# An antibody Fv against an actinomycete DUF2294 protein

The binder covers a mostly helical surface of a DUF2294 family protein from an Actinomycetes bacterium. One helix presents alternating charges and leads into a glycine-rich loop, while a neighbouring helical stretch offers nonpolar side chains among glutamates. All structures and binding outcomes here are computed, with no experiment behind them.

Target sequence: MPTTNQGARRADELRAISDAISRITRDGTGRGPVHARAIRDDDAVVVLLSGGLTKGEQSLVDDGRPDAVLALRREFQDLLRPEYVAAVEEITGRRVVTFMSTNTTMPDHAAEIFLLGDALEPAPDAG

Starting binder: VH: EVQLVESGGGLVRPGRSLRLSCTVSGFTFSSYQMSWVRQAPGKGLEWISFIRIKRFLGTKEYAASVKGRFTISRDDSKNIAYLQMNSLKTEDTAVYYCTRNGSEFIGGKYIRGMYVWGQGTTVTVSS VL: DIQMTQSPSSLSASVGDRVTITCRTSQDIDHELAWYQQKPGKAPKLLIFDADYLQTGVPSRFSGSGSGTVFTLTISSLQPEDFAAYYCQQDFDFPYTFGQGTRLEIK

Predicted starting complex, target first:
Amino acid sequence: MPTTNQGARRADELRAISDAISRITRDGTGRGPVHARAIRDDDAVVVLLSGGLTKGEQSLVDDGRPDAVLALRREFQDLLRPEYVAAVEEITGRRVVTFMSTNTTMPDHAAEIFLLGDALEPAPDAG
Amino acid sequence: EVQLVESGGGLVRPGRSLRLSCTVSGFTFSSYQMSWVRQAPGKGLEWISFIRIKRFLGTKEYAASVKGRFTISRDDSKNIAYLQMNSLKTEDTAVYYCTRNGSEFIGGKYIRGMYVWGQGTTVTVSS
Amino acid sequence: DIQMTQSPSSLSASVGDRVTITCRTSQDIDHELAWYQQKPGKAPKLLIFDADYLQTGVPSRFSGSGSGTVFTLTISSLQPEDFAAYYCQQDFDFPYTFGQGTRLEIK
Repeated sequence: MPTTNQGARRADELRAISDAISRITRDGTGRGPVHARAIRDDDAVVVLLSGGLTKGEQSLVDDGRPDAVLALRREFQDLLRPEYVAAVEEITGRRVVTFMSTNTTMPDHAAEIFLLGDALEPAPDAG
Repeated sequence: EVQLVESGGGLVRPGRSLRLSCTVSGFTFSSYQMSWVRQAPGKGLEWISFIRIKRFLGTKEYAASVKGRFTISRDDSKNIAYLQMNSLKTEDTAVYYCTRNGSEFIGGKYIRGMYVWGQGTTVTVSS
Repeated sequence: DIQMTQSPSSLSASVGDRVTITCRTSQDIDHELAWYQQKPGKAPKLLIFDADYLQTGVPSRFSGSGSGTVFTLTISSLQPEDFAAYYCQQDFDFPYTFGQGTRLEIK
């Protein structure tokens, strides 16, 4: 296959992944990140997110209490995990073997990490 | 067939209350987030409320123009979304639409637009 | 709140014309913009989501473009059924907001 076609398909896939993760986050928490960017090699997908602290969260960070913010972020990432995994599986066509999530507060970044396994059978047409 | 049918509109005096219902069919209601959008006579569209699915804790969003006066809710067992409108003002006169918010992949894209609309119910607030 | 400003507010055009409607946002919304068509007495219809993706069943003469703070809806060859109101809408952040609308009329 031509390298150009493969590169274009990879770029479209990465945009679809970053859009899905950003939108799932907003649906579940009411806040979208300012920026989401997906990176992939053959077996891993990483989505980098930035700009998501609320005013309340920023106040806690400023008051020297970032652990409370990190704990809350973890709870939301656990809540959103099934949706994140389903989106990445649908877009990549591969099973997600491992999901990992981490955050920083200064600066405000999150990483959603998906380790990929075997190819999936195409999903039935279901909503 | 996917359908949303609004009901409960009518003529009501300022200061009174009214409850709108949105009865849905043709899809798994509990899997979709819902919005209410209104349109005053001769005016543009105004999004006014949104309710999340139970997995996202059923949390709600409101436009400033209705916050504190309107309450969105849902009963997944009955396939009905509601809009309770209290302390009605003449400015609330509008056609009220319920909408299903997208949250699924179509053509490799995560859909978020207000894809399915009811035909609307008219609320007139007049002394 | 993210403010959405459409231009023009109204527009007269003839069948066969190319029409462009612009939507400007008060802050960067990436690609999270939708376009809706509304005919009198009817519910709005989603035309385009994610700035440039046509909804299923929408004729290919409709297209969207833009990112960040400036977005356009283009109708390449206007048809009689296209005379309607058009609204942009952002779903980047709550509250969701619509533009004030553009009325497209027969010249």

Numbering is sequential along each chain. Binder residues are marked heavy or light, and all others belong to the target.

## Heavy CDR2 and the light-chain loops

With heavy Phe56→Met/light Glu32→Asp/light Asp93→Pro in place, the first candidate is predicted to bind far worse than the start. It has no reliable pose, so the cause is uncertain. It gives up a ring lying against Asp27, Gly28, Leu80 and Glu83, and shortens the acid that pairs with Arg26.

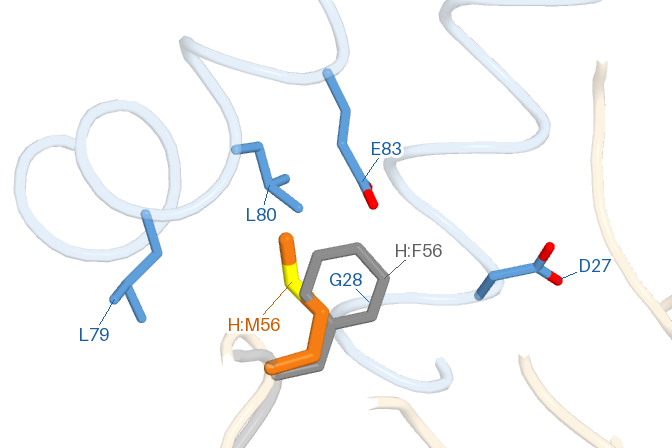
Heavy Phe56→Met near target Asp27, Gly28, Leu80 and Glu83, with the old side chain gray, the new one orange and target residues blue. Throughout, dashed lines are the polar contacts of just the one model drawn; the text follows the consensus of the predictions, so the two can differ.

Carrying heavy Phe56→Trp/light Tyr53→Asp/light Asp91→Gln, the modelled complex appears much less stable than the running best. Its arrangement is unresolved. The larger ring might crowd Gly28 and Leu80, but the light-chain mutations also alter charge at the fringes of Arg15 and Arg26.

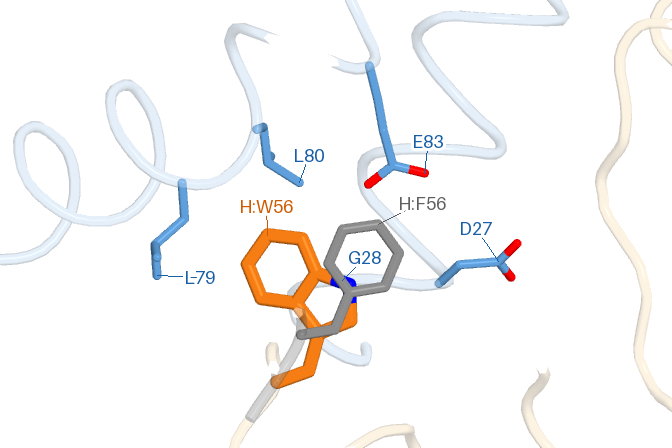
Heavy Phe56→Trp beside target Asp27, Gly28, Leu80 and Glu83.

For the light His31→Tyr candidate, predicted binding deteriorates sharply. The histidine rests against Arg15, and with tyrosine the binder finds no convincing placement. The site may favor the smaller ring.

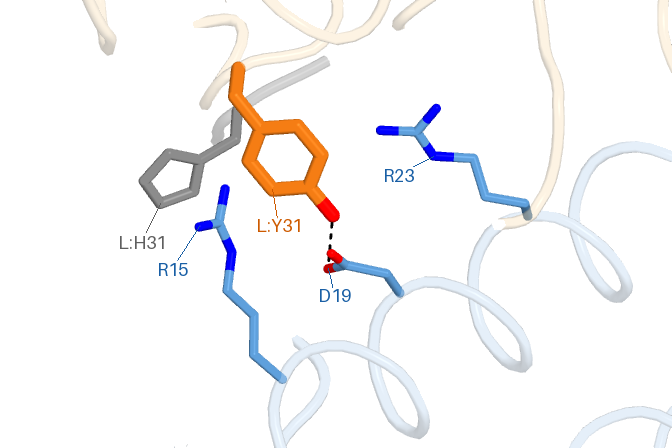
Light His31→Tyr with target Arg15, Asp19 and Arg23.

The prediction for light Tyr53→Val places it far below the running best. No trustworthy pose emerges, and the tyrosine only grazes Arg15, so its contacts do not explain the loss.

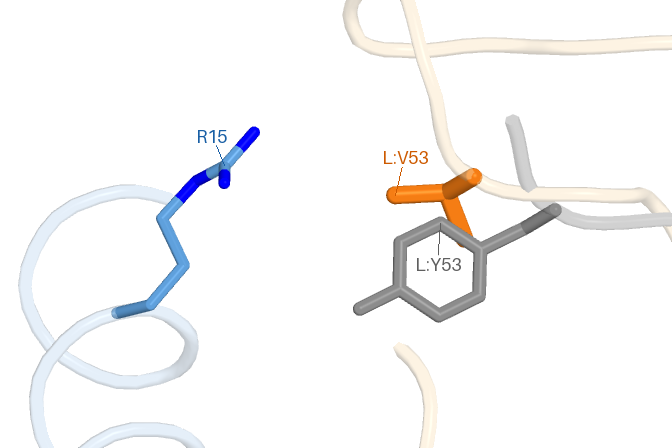
Light Tyr53→Val near target Arg15.

## Around Asp27 and heavy CDR3

Heavy Gln33→Arg/light Asp93→Tyr pushes predicted binding steeply downward. The original residues sit at the margins, the glutamine by Asp27 and the aspartate by Arg26 and Gly30. Arginine could in principle pair with Asp27, but heavy Arg52 and heavy Arg112 already surround it, and no dependable complex forms.

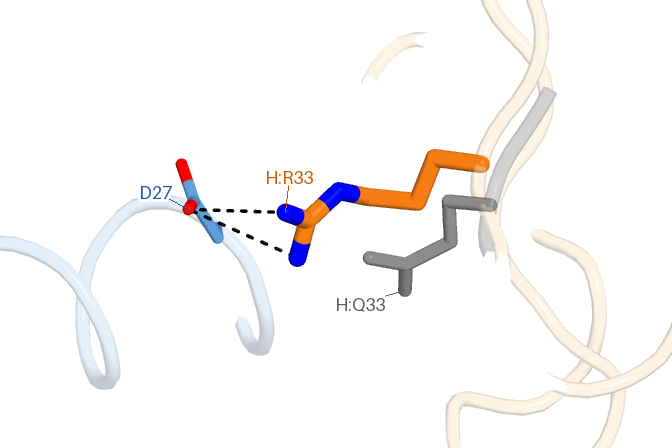
Heavy Gln33→Arg near target Asp27.

Heavy Phe56→Trp/heavy Gly108→Phe/light Glu32→Lys yields a binder expected to grip the target far less firmly. Its position cannot be established. Lysine replaces the salt-bridge partner of Arg26 with a like charge, though either added bulk could also contribute.

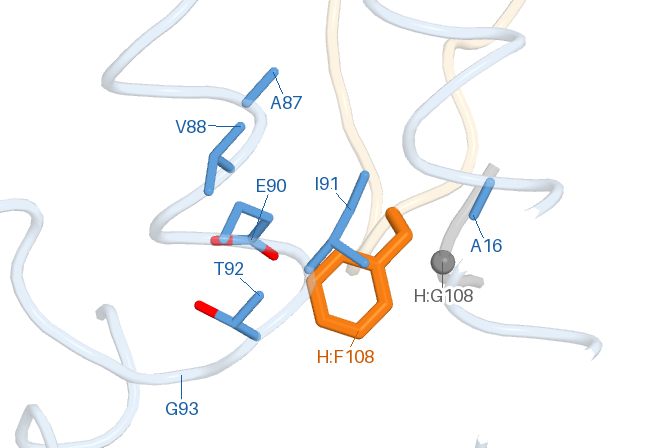
Heavy Gly108→Phe, laid onto the earlier design's pose, near target Ala16, Ala87 and Ile91.

With heavy Gly108→Leu/heavy Arg112→Ser/light Asp30→Arg in place, the binder is predicted to bind better. The leucine packs against Ile91, whereas glycine only brushed Ala16. The serine gives up a salt bridge to Asp27 but hydrogen-bonds to Arg26, which the arginine approached with a like charge. Light position 30 trades a like-charge approach to Asp19 for a hydrogen bond to the Pro33 backbone. Less repulsion and more nonpolar contact may both help. All three mutations carry forward in the new running best.

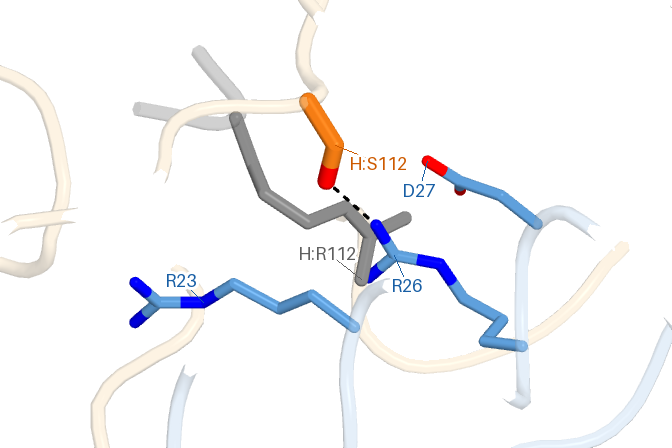
Heavy Arg112→Ser with target Arg23, Arg26 and Asp27.

## The Arg15 and Asp19 edge

Carrying light His31→Tyr on this new background, the modelled complex appears less stable than the running best. Both rings lie against Asp19 and hydrogen-bond to it, so those contacts do not account for the decline. The result again suggests a preference for histidine.

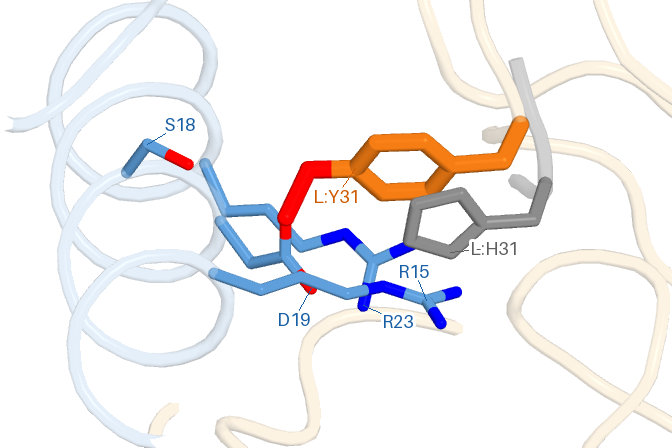
Light His31→Tyr with target Arg15, Ser18, Asp19 and Arg23.

For the heavy Gln33→Asn/heavy Lys109→Arg candidate, predicted binding improves. The shorter amide still only skims Asp27. The lysine had no steady contact in the running best, and the arginine sits near the like-charged Arg15. Elsewhere, light Arg30 gains a backbone hydrogen bond to Val34 and light His31 rests against Arg15, while light Glu32 loses its bridge to Arg26. These mixed shifts leave the gain unexplained. Both mutations join the running best.

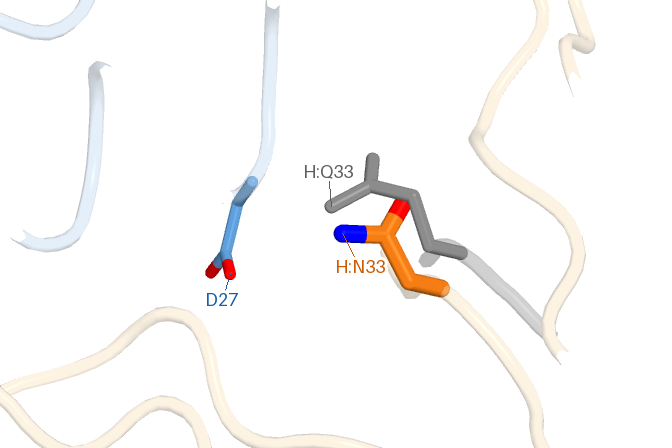
Heavy Gln33→Asn near target Asp27.

## The Ile91 patch and the interface rim

The prediction for heavy Phe105→Tyr/light Arg30→Ser/light Asp93→Gly places it about level with the running best. Tyrosine covers Ala87, Glu90 and Ile91 just as phenylalanine does. Serine drops the backbone hydrogen bonds to Pro33 and Val34, while light Phe92 settles against Pro33 and light Glu32 regains Arg26. Gains and losses may cancel, and the mutations are not kept.

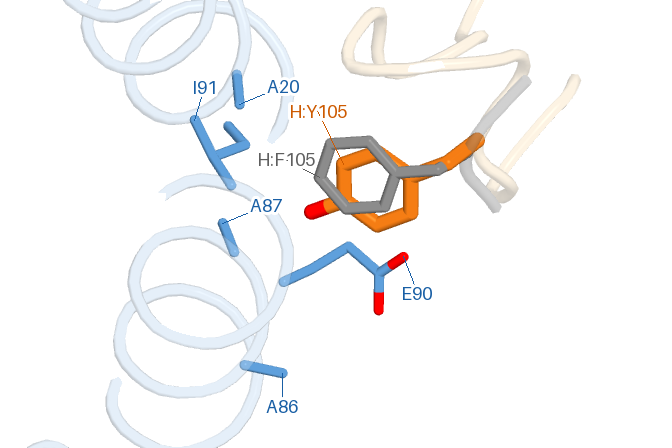
Heavy Phe105→Tyr with target Ala20, Ala87, Glu90 and Ile91.

## Along the charged helix

Heavy Arg52→Gln/light His31→Asp/light Asp50→Asn pushes predicted binding far downward. The pose becomes uncertain. The original residues supply a hydrogen bond to the Asp27 backbone, hydrogen bonds to Arg15 and Asp19, and a salt bridge to Arg23, respectively. The new aspartate could also repel Asp19.

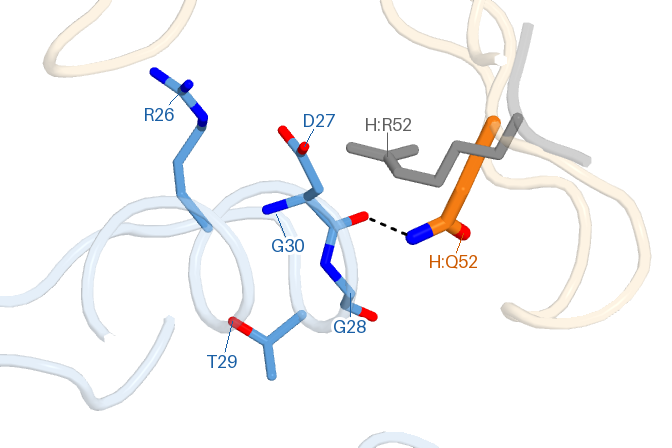
Heavy Arg52→Gln with target Arg26, Asp27 and Gly28.

Heavy Asn33→Glu/heavy Met34→Ile/light His31→Lys yields a binder expected to hold the target much less firmly. No credible complex results. Glutamate would bring negative charge near Asp27, and lysine positive charge near Arg15. The methionine has no steady target contact, so its replacement would probably act indirectly.

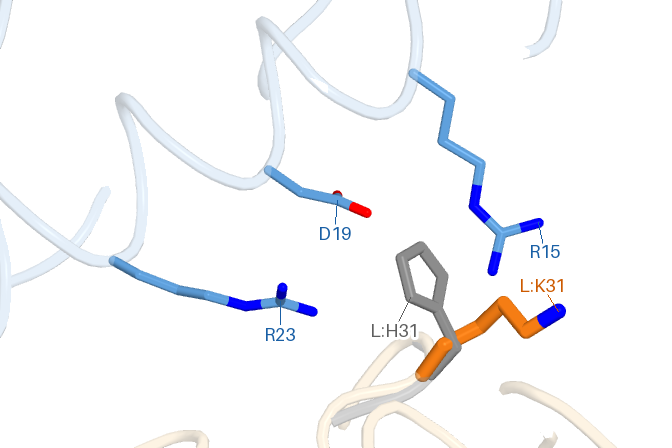
Light His31→Lys, laid onto the earlier design's pose, with target Arg15, Asp19 and Arg23.

With heavy Phe56→Tyr/heavy Tyr110→Trp/light His31→Tyr in place, the binder is predicted to bind far worse. It lacks a well-defined pose. All three mutations enlarge rings already seated on the target, including heavy Tyr110 against Ala20, Arg23 and Ile24. The light-chain mutation is unfavorable alone, so the other two cannot be judged.

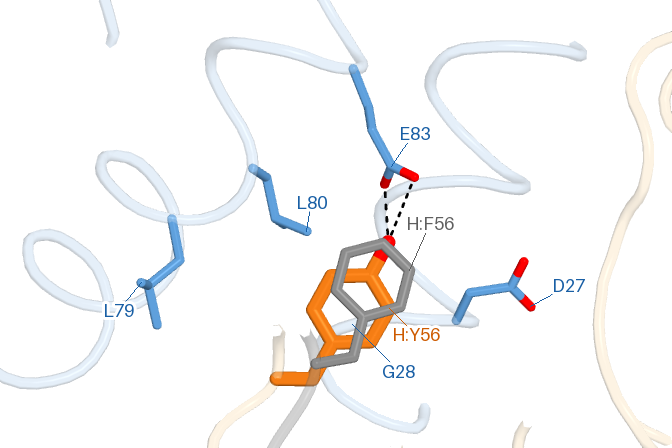
Heavy Phe56→Tyr beside target Gly28, Leu80 and Glu83.

Carrying heavy Leu108→Ser/heavy Ser112→Tyr/light His31→Gln, the modelled complex appears far less stable than the running best. Its geometry is unclear. The candidate removes nonpolar cover from Ile91, puts a bulky ring beside Arg26 and loses the histidine spanning Arg15 and Asp19. Any of these could matter.

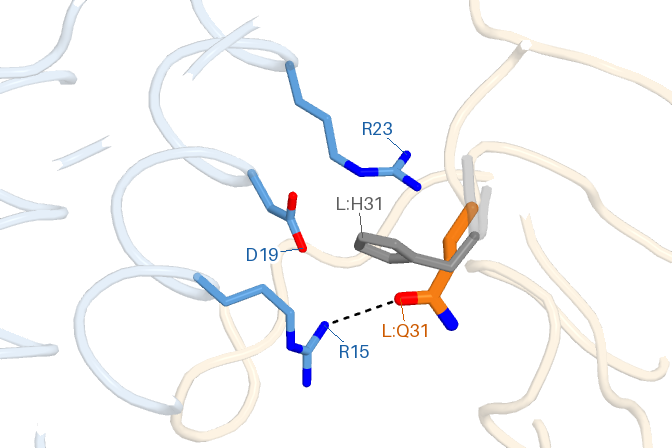
Light His31→Gln with target Arg15, Asp19 and Arg23.

## Heavy CDR3 and light CDR1

For the heavy Leu108→Gly/heavy Ser112→Arg candidate, predicted binding deteriorates greatly. Restoring these starting residues leaves only glancing contact with Ile91 and returns a positive charge beside Arg26. Salt bridges form from heavy Arg112 to Asp27, light Arg30 to Asp19 and light Glu32 to Arg26, but evidently do not compensate. The leucine and serine thus matter as a pair, though their separate shares are unknown.

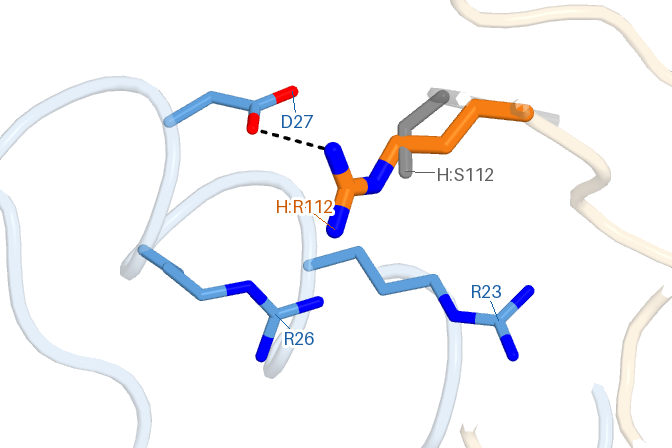
Heavy Ser112→Arg with target Arg23, Arg26 and Asp27.

The prediction for light Arg30→His places it above the running best. Histidine gives up the backbone hydrogen bonds to Pro33 and Val34 and only brushes His35, while light His31 loses contact with Asp19. In exchange, light Phe92 and light Asp93 pack against Pro33, and light Glu32 bridges to Arg26 again. The shorter residue may let its neighbours settle, although similar shifts accompanied serine here in a candidate with no net gain. The mutation is kept.

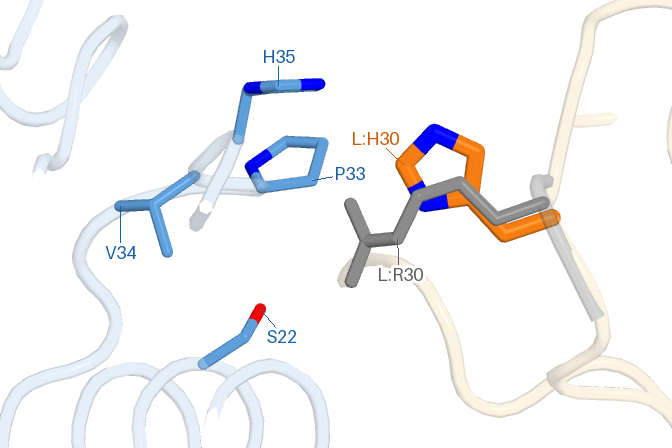
Light Arg30→His with target Ser22, Pro33, Val34 and His35.

## The resulting interface

The overall best design carries heavy Gln33→Asn/heavy Gly108→Leu/heavy Lys109→Arg/heavy Arg112→Ser/light Asp30→His. It is predicted to bind far better than the start, with moderate confidence in the modelled interface.

Final binder: VH: EVQLVESGGGLVRPGRSLRLSCTVSGFTFSSYNMSWVRQAPGKGLEWISFIRIKRFLGTKEYAASVKGRFTISRDDSKNIAYLQMNSLKTEDTAVYYCTRNGSEFIGLRYISGMYVWGQGTTVTVSS VL: DIQMTQSPSSLSASVGDRVTITCRTSQDIHHELAWYQQKPGKAPKLLIFDADYLQTGVPSRFSGSGSGTVFTLTISSLQPEDFAAYYCQQDFDFPYTFGQGTRLEIK

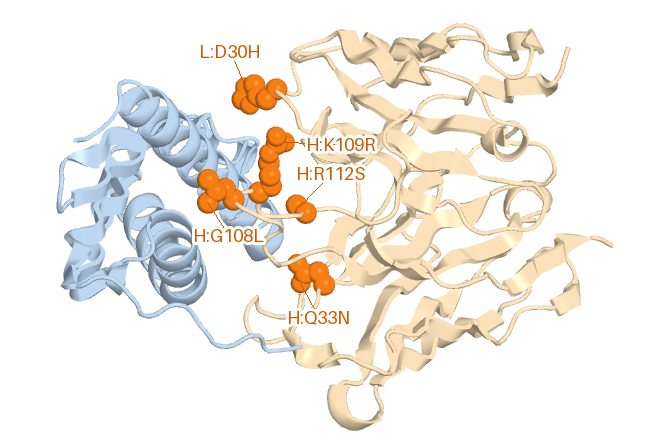
The whole final complex, with the target pale blue, the binder pale orange and side chains that differ from the start as orange spheres.

## What the target wants

At the centre of the interface, the predictions favor a small polar residue at heavy 112, hydrogen-bonding to Arg26 and Asp27, together with leucine at heavy 108 against Ile91. Aromatic rings at heavy 105 and heavy 110 cover the nonpolar surface around Ala20, Ile24 and Ala87.

The best model also uses acids at light 32 and light 50 to meet Arg15, Arg23 and Arg26. Heavy Arg52 binds the backbone of Arg26 and Asp27, heavy Arg55 pairs with Glu83, and heavy Phe56 lies against Gly28. None of these five is tested alone. Heavy Asn33 and heavy Arg109 are favored only as a pair.

In the light chain, the predictions favor histidine at both 30 and 31, and tyrosine over valine at 53. They argue against replacing light His31, and against returning to glycine at heavy 108 with arginine at heavy 112. Extra salt bridges alone do not ensure better predicted binding on this surface, where opposite charges sit close together.